# A minibinder against an acidic helix of a response regulator

A methionine offers its flexible, nonpolar side chain near the start of an acid-rich helix in the target, an alphaproteobacterial response regulator with CheY-like receiver, AAA-type ATPase and DNA-binding domains. A 79-residue helical minibinder was varied against this surface. Every structure and binding outcome described here came from computational prediction, not from measurement.

Target sequence used: MSDGVVLIVEDETMILLDLESALEEAGFQVVGVRNAAEALAAFDPDPTRFKAVLTDIRLGPGQSGWEIARHLRRSNSTIPVVYMSGDSAVHWGAEGVPNSIMITKPFFLPQIITAVSQLLNARQAPETHI

Starting binder: MSPEERERIVRRARDLAERFFRRAVERGASREEQLRTGRRIARNHALIRGFSREAARLFERFAREFLLGLQREYERRRQ

Predicted complex (target, then binder):
Amino acid sequence: MSDGVVLIVEDETMILLDLESALEEAGFQVVGVRNAAEALAAFDPDPTRFKAVLTDIRLGPGQSGWEIARHLRRSNSTIPVVYMSGDSAVHWGAEGVPNSIMITKPFFLPQIITAVSQLLNARQAPETHI
Amino acid sequence: MSPEERERIVRRARDLAERFFRRAVERGASREEQLRTGRRIARNHALIRGFSREAARLFERFAREFLLGLQREYERRRQ
């Protein structure tokens, strides 16, 4: 039974296998896909099934991780987003969705787990003490 | 290490190898890529789960052995 899954978007097969295994061993359920079209096909039928998305920014032909995250946020406005980038963080300020995290490559798998967990904790406890 | 602990570790290694192999084949990873990545994944599993040094060595060894067996069985079925 799945109460929510982490969507992983990564076009490099070996990196995707690493991420799936690491997140599963940390206790997450995952759906791994290799491009934007697959990501949207997995997401659009049930936007509330995914509790977070982890996406590479550059995914080859088609939409980038920037565009994927913006699309997902239209139907799930607070979905946690973690970007993975081989470039500097200079574009994240202009392109990244609000309240997201960017991790630069090369990364250590614990960084990914921590980022996903951090955003999930923040989502659960928004300004409820007013 | 007790026989019960060893059996549990071996079962975990088999499960990991089977899940990894299924995904790797589905995505077209070569045999060599599978062995390299599988070793890293098994090591990371042992670290995340906090295995002792002895348990980690056993786990990583059996995960590799199960993966090799799956590769051989897969190649045989394709012939």

In the starting model, binder Phe20, Glu33 and Thr37 covered target Met14 and Leu17, while binder arginines paired with target Asp18, Glu20, Glu24 and Glu25. Each mutant was made from, and compared with, the best design so far, called the parent sequence.

## 1. L16G/A24G/R40E/R49E

Binder Arg40 and Arg49 formed salt bridges with target Asp18 and Glu25, while binder Leu16 and Ala24 only grazed the surface. The mutant was predicted to bind worse, and no reliable pose emerged. Acids facing acids probably repelled, and the glycines may have loosened the first helix.

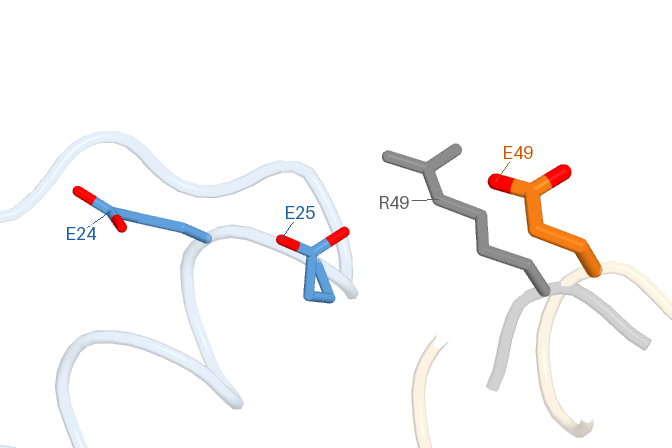
R49E laid onto the parent pose near target Glu24 and Glu25, with the old side chain gray, the new one orange and target residues blue. Here and below, any dashes link polar atoms that lie close in one sampled model; the text follows the consensus of the predictions, so the two can differ.

## 2. F20D/R27K/A29L/I48V

Binder Phe20 rested on target Leu17, and binder Arg27 met target Thr13, Leu16 and Glu20; the binder's Ala29 and Ile48 made marginal contact. Computed binding went down, leaving the placement uncertain. An aspartate beside a leucine was a plausible liability, although its effect was not isolated.

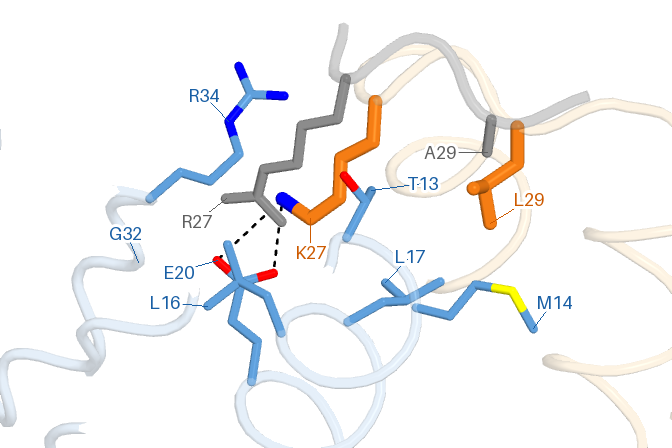
R27K and A29L, with target residues including Thr13, Met14 and Glu20.

## 3. R49H

Histidine replaced binder Arg49, a salt-bridge partner of target Glu25. The mutation was predicted to be harmful, and the complex could not be modelled with confidence. Shorter and mostly neutral, histidine probably could not sustain the charge pair.

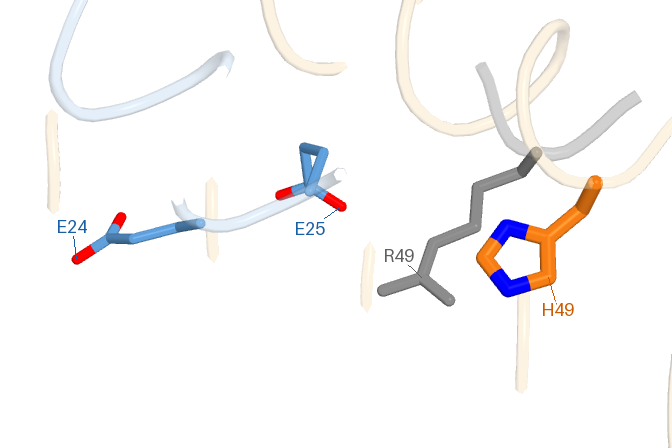
R49H laid onto the parent pose beside target Glu24 and Glu25.

## 4. F20Q/R27Q/E33K/R40H

Binder Phe20 and Glu33 lay against target Leu17 and Met14, and the two arginines paired with target Glu20 and Asp18. This mutant underperformed in silico and had no dependable pose. Removing an aromatic ring together with these charges may have weakened both nonpolar and electrostatic recognition.

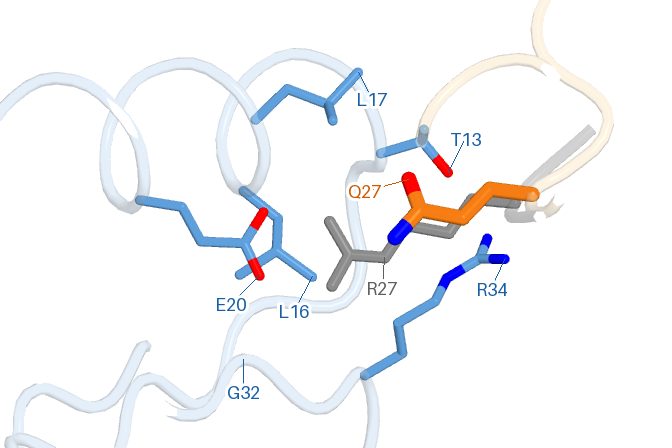
R27Q superimposed on the parent pose near target Leu16, Glu20 and Arg34.

## 5. I9V/E33L/H45A/I48M

Binder Glu33 touched target Met14, and binder His45 hydrogen-bonded to target Glu25. The binder's Ile48 only skimmed the target, and its Ile9 made no lasting contact. The mutant was predicted to bind far better and became the parent sequence.

The new Met48 settled against target Ala22, Glu25 and Ala26. Binder Leu33 gave target Met14 a nonpolar partner, and binder Ala45 still touched target Glu25 without the hydrogen bond. Elsewhere, binder Ala24 and Arg40 gained contact with target Leu17 and Met14, respectively, while binder Arg27 left target Thr13. Improved nonpolar fit at both ends of the site was a likely reason, but no single mutation could be credited.

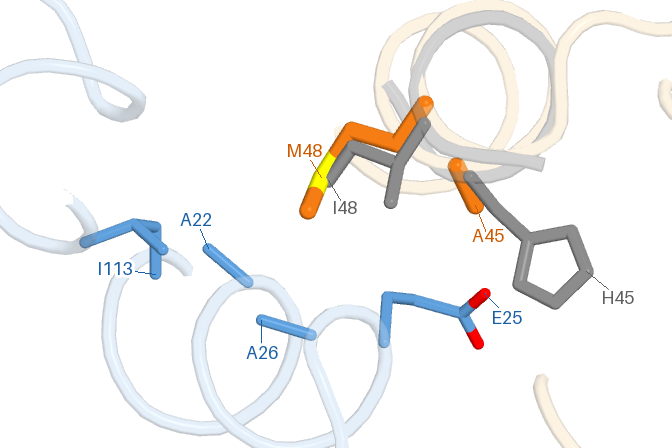
I48M and H45A with target Ala22, Glu25, Ala26 and Ile113.

## 6. R23L/R27L/R36M/R40E

Binder Arg23 bridged target Glu20 and Glu24, binder Arg27 and Arg40 paired with target Glu20 and Asp18, and binder Arg36 brushed target Met14. The calculation strongly disfavored the mutant and found no convincing pose. Stripping four positive charges and adding a negative one probably undid the attraction to the acidic helix.

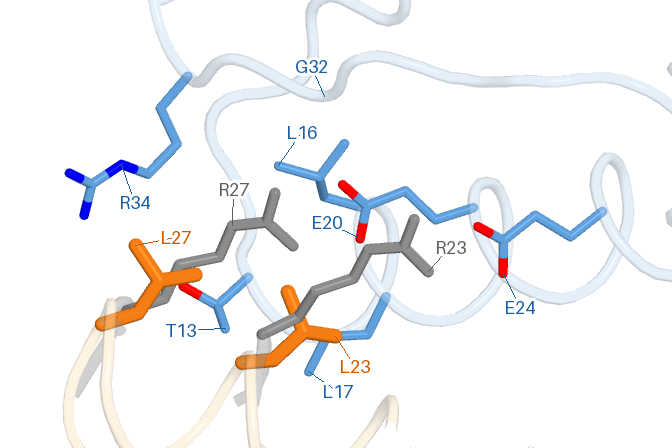
R27L and R23L laid onto the parent pose near target Leu17, Glu20 and Glu24.

## 7. F59L

Phe59, in the binder's third helix, had no persistent target contact. With leucine there, computed binding went down. The new residue also stayed off the target, while binder Ile41 lost target Leu17 and binder Arg12 gained a salt bridge to target Glu25. Direct contacts did not explain the result; the binder's internal packing may have changed.

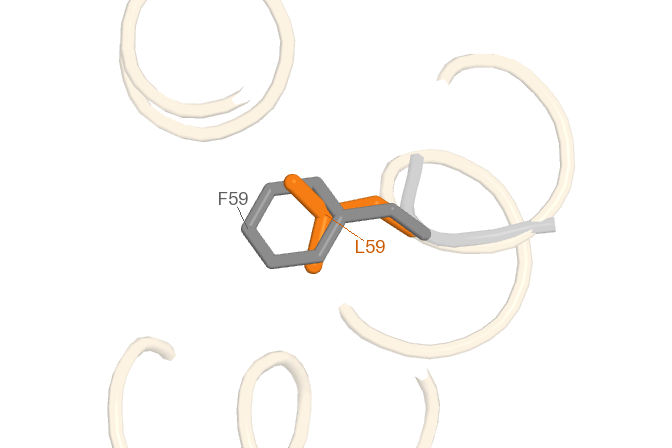
F59L, with the parent binder laid onto the new pose and no target residue near enough to draw.

## 8. R19T/A24L/R27Y/R40K

The three binder arginines paired, in order, with target Glu24, Glu20 and Asp18, and binder Ala24 sat against target Leu17. The mutant was predicted to bind far worse, with no trustworthy placement. Lost charge pairs and crowding by the larger leucine were both possible causes.

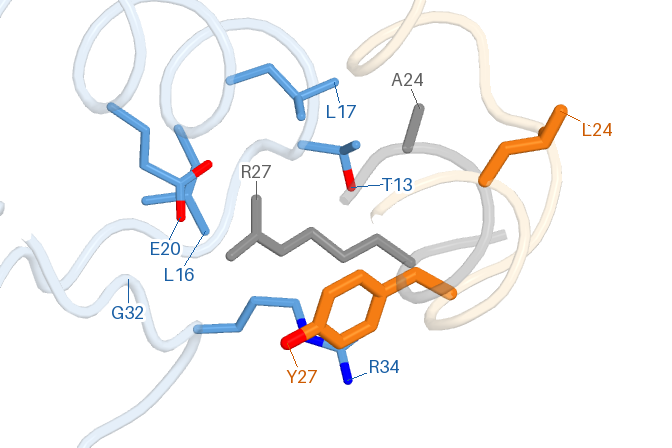
R27Y and A24L superimposed on the parent pose near target Leu16, Leu17 and Glu20.

## 9. R27Y

Binder Arg27 lay against target Leu16 and Arg34, formed a salt bridge with Glu20 and hydrogen-bonded to the backbone of Gly32. Tyrosine alone was predicted to be very harmful.

It contacted target Leu16 and Leu17, hydrogen-bonded to Glu20 and made a backbone hydrogen bond with Arg34. However, the salt bridge and the bond to target Gly32 vanished, and binder Ala24 lost target Leu17. A well-packed neutral ring apparently could not replace arginine's charged tip.

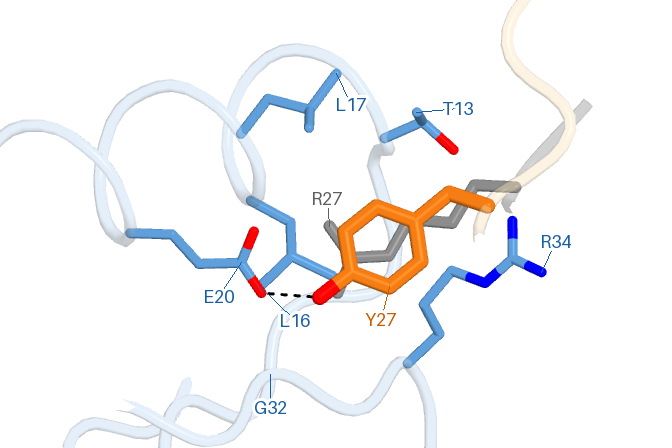
R27Y among target Leu16, Leu17, Glu20, Gly32 and Arg34.

## 10. A45N

Asparagine replaced binder Ala45, which rested against target Glu25. Computed binding went down sharply. The amide hydrogen-bonded to that glutamate, but binder Ala24 and Met48 lost contact with target Leu17 and Ala26. Histidine had also bonded to the glutamate in the starting design, suggesting that a close approach mattered more here than a polar bond.

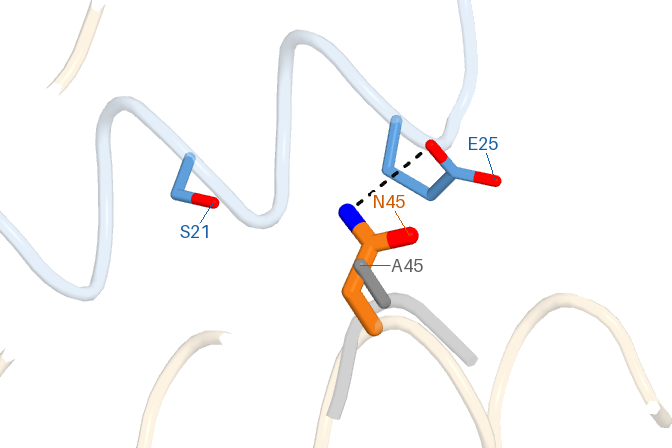
A45N beside target Ser21 and Glu25.

## 11. R36E/I41M/R49H/R64I

Binder Ile41 spanned target Leu17, Asp18 and Ser21, and binder Arg49 paired with target Glu25. The binder's Arg36 grazed target Met14, and its Arg64 had no steady partner. The mutant underperformed in silico.

Binder Met41 retained only target Ser21, and binder His49 offered target Glu25 a hydrogen bond in place of a salt bridge. These losses probably outweighed a new bridge from binder Arg19 to the same glutamate.

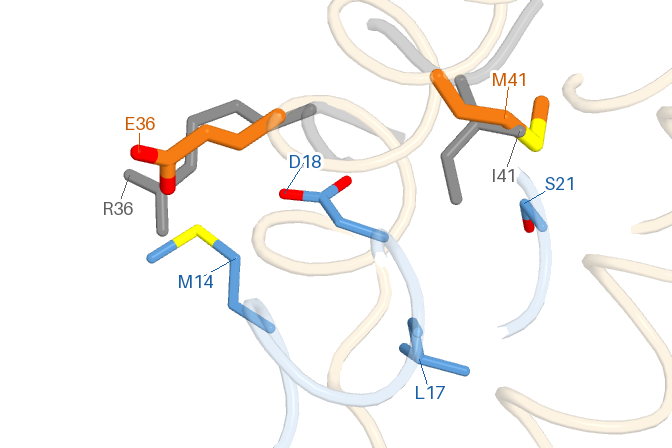
I41M and R36E with target Met14, Leu17, Asp18 and Ser21.

## 12. A24M/R36F/R40Y/M48N

Binder Ala24 touched target Leu17, binder Arg36 and Arg40 bordered target Met14, the latter also pairing with target Asp18, and binder Met48 covered target Ala22, Glu25 and Ala26. The combination was heavily disfavored by the calculation.

The pose shifted: both new rings reached target Met14, but binder Leu33 and Thr37 lost it, and binder Asn48 scarcely reached the target. Although binder Arg43 took over target Asp18, the new contacts seemingly displaced a better arrangement.

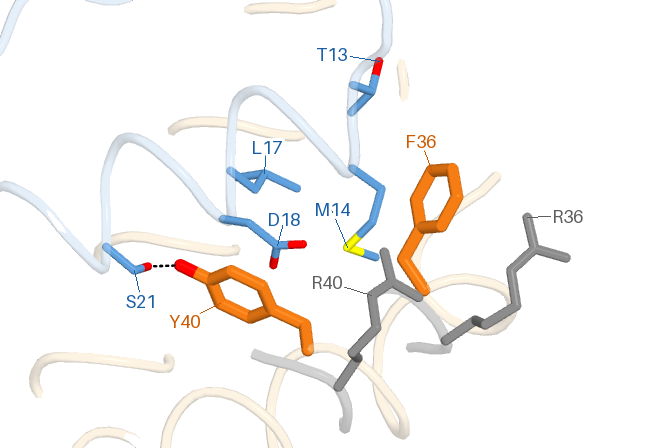
R40Y and R36F near target Met14, Leu17, Asp18 and Ser21, with the parent binder laid onto the new pose.

## 13. V10E/L33E/T37N/R49K

Binder Leu33 and Thr37 flanked target Met14, binder Arg49 paired with target Glu25, and binder Val10 had no stable target contact. The mutant was predicted to bind much worse, and its pose was unresolved. More polar neighbors probably suited the methionine poorly, though the other mutations may have contributed.

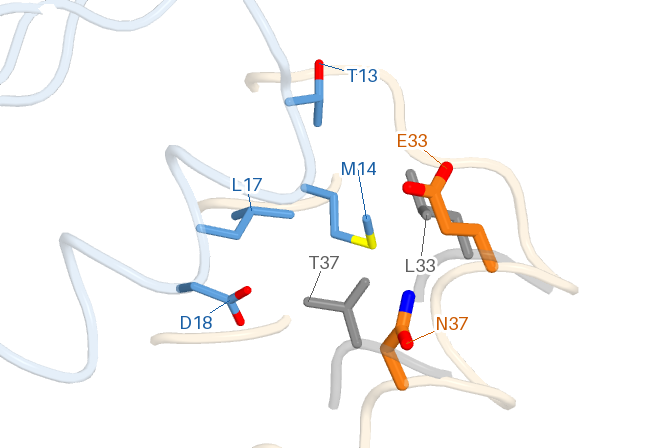
T37N and L33E laid onto the parent pose near target Thr13, Met14, Leu17 and Asp18.

## 14. R49Y

Tyrosine took the place of binder Arg49 opposite its charge partner, target Glu25. This mutant underperformed by a wide margin in silico. The tyrosine touched and hydrogen-bonded to the glutamate, which lost binder Ala45 and gained a salt bridge from binder Arg19. As with histidine, a neutral donor appeared to be a poor substitute for arginine.

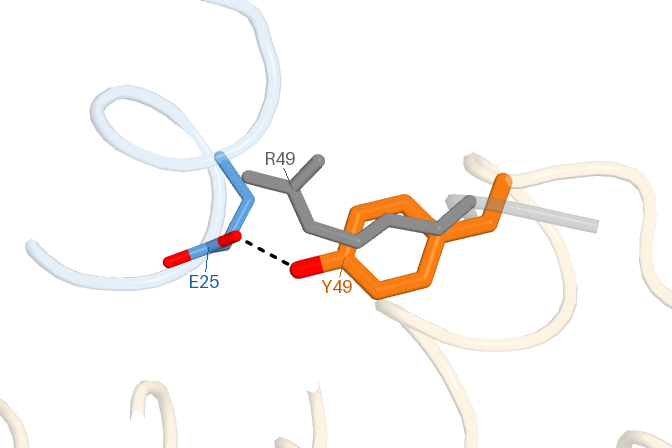
R49Y beside target Glu25.

## 15. R27N/N44Y/A45D/M48Y

Binder Arg27 paired with target Glu20, binder Asn44 touched target Leu109, and binder Ala45 and Met48 lay by target Glu25. Computed binding went down steeply, and no reliable complex was obtained. The missing arginine, an aspartate next to a glutamate and two bulky rings could each have played a part.

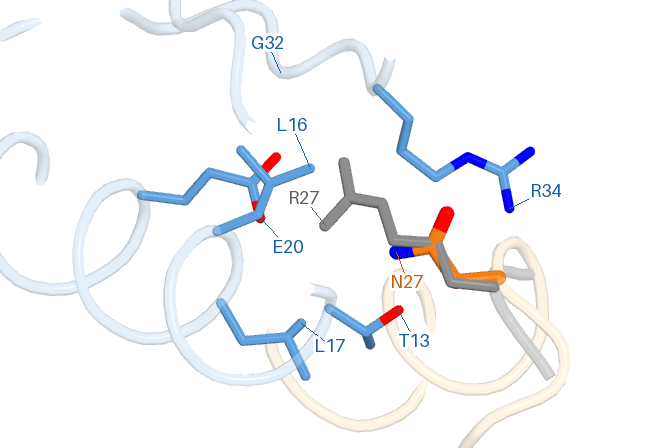
R27N superimposed on the parent pose near target Glu20, Gly32 and Arg34.

## 16. A29V

Ala29, in the loop between the binder's first two helices, only brushed target Thr13. The mutation was predicted to be helpful and was carried into the parent sequence.

Binder Val29 reached target Met14, and binder Arg23 and Arg27 gained contact with target Leu17 and Thr13. In exchange, binder Ala24, Arg40 and Met48 eased away from target Leu17, Met14 and Ala26, respectively. The somewhat larger side chain probably improved the nonpolar enclosure of the methionine.

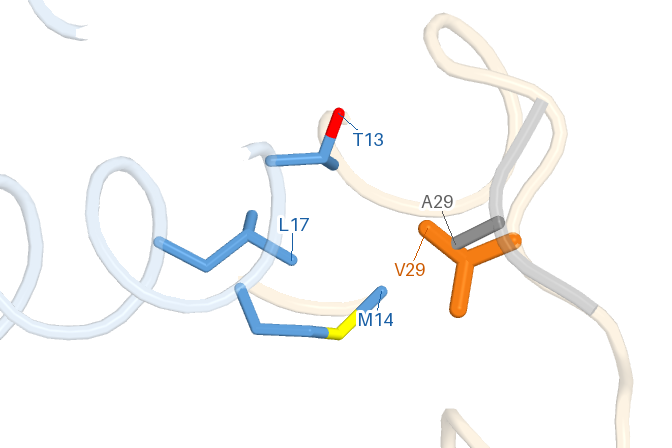
A29V with target Thr13, Met14 and Leu17.

## 17. A24L/L33Y/T37M/A45S

Binder Leu33 and Thr37 contacted target Met14, binder Ala24 skimmed target Leu17, and binder Ala45 met target Glu25. The mutant was strongly disfavored by the calculation and could not be placed with confidence. All four side chains grew, so crowding was a reasonable but unconfirmed explanation.

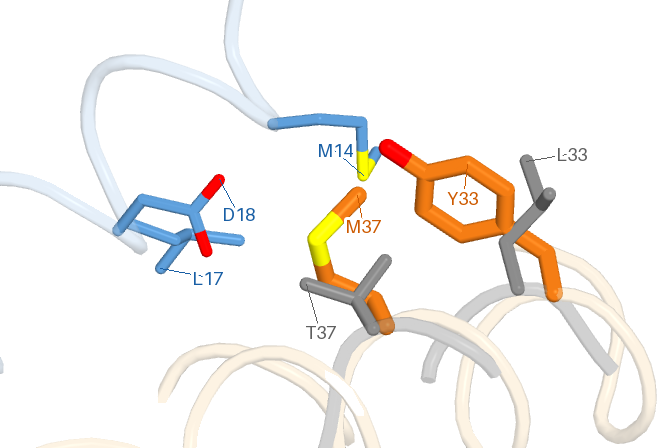
L33Y and T37M laid onto the parent pose near target Met14, Leu17 and Asp18.

## 18. R12E/R19K/R23T/R40I

Binder Arg19, Arg23 and Arg40 together engaged target Glu24, Glu20 and Asp18, while binder Arg12 had no regular partner. The mutations were predicted to be very harmful, leaving no credible pose. A less positive binder presumably complemented these acids poorly.

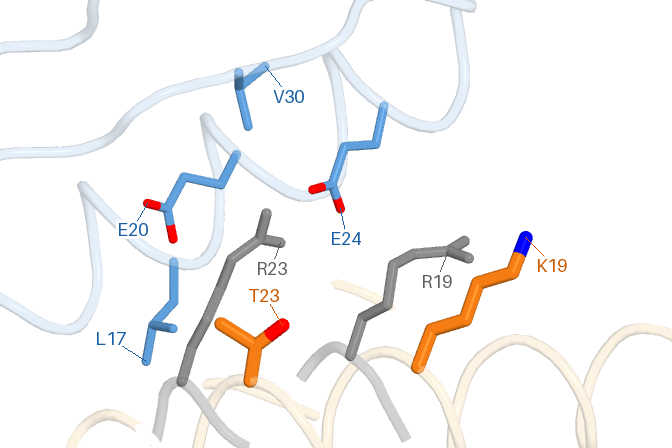
R23T and R19K superimposed on the parent pose near target Leu17, Glu20, Glu24 and Val30.

## What the target wants from a binder

The best design was mutant 16, which carried I9V/A29V/E33L/H45A/I48M. It was predicted to bind far better than the starting binder, with a confidently modelled interface.

Final binder: MSPEERERVVRRARDLAERFFRRAVERGVSRELQLRTGRRIARNAALMRGFSREAARLFERFAREFLLGLQREYERRRQ

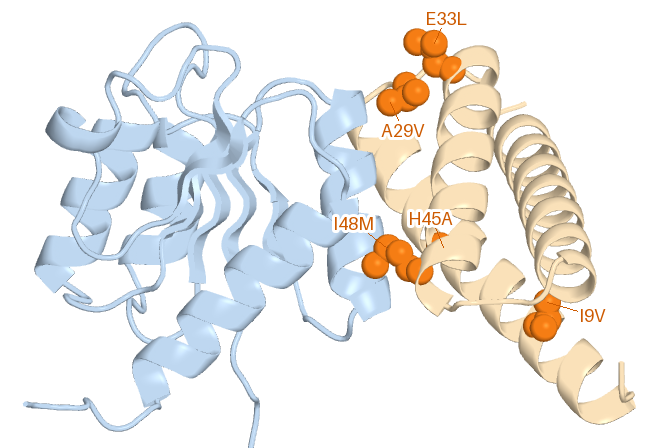
The final complex, with the target pale blue, the binder pale orange and side chains that differ from the start as orange spheres.

The predictions favored arginines along the target's acids: binder Arg19 and Arg23 at target Glu24, binder Arg23 and Arg27 at target Glu20, and binder Arg40 and Arg49 at target Asp18 and Glu25. Single mutations supported this at positions 27 and 49; the others changed only in combination.

They also favored close, largely nonpolar packing. Binder Val29, Leu33 and Thr37 surrounded target Met14, and binder Phe20 and Ile41 covered target Leu17. At the other end, the binder's small Ala45 sat against target Glu25, its Asn44 touched target Leu109, and its long Met48 reached target Ala22 and Ile113. Away from the interface, binder Phe59 was preferred to leucine.

The predictions argued against trading salt bridges for neutral hydrogen bonds and against a larger polar residue at binder position 45. Less directly, the combined mutants suggested avoiding acids opposite the target's acids, and bulky or charged replacements around its Met14.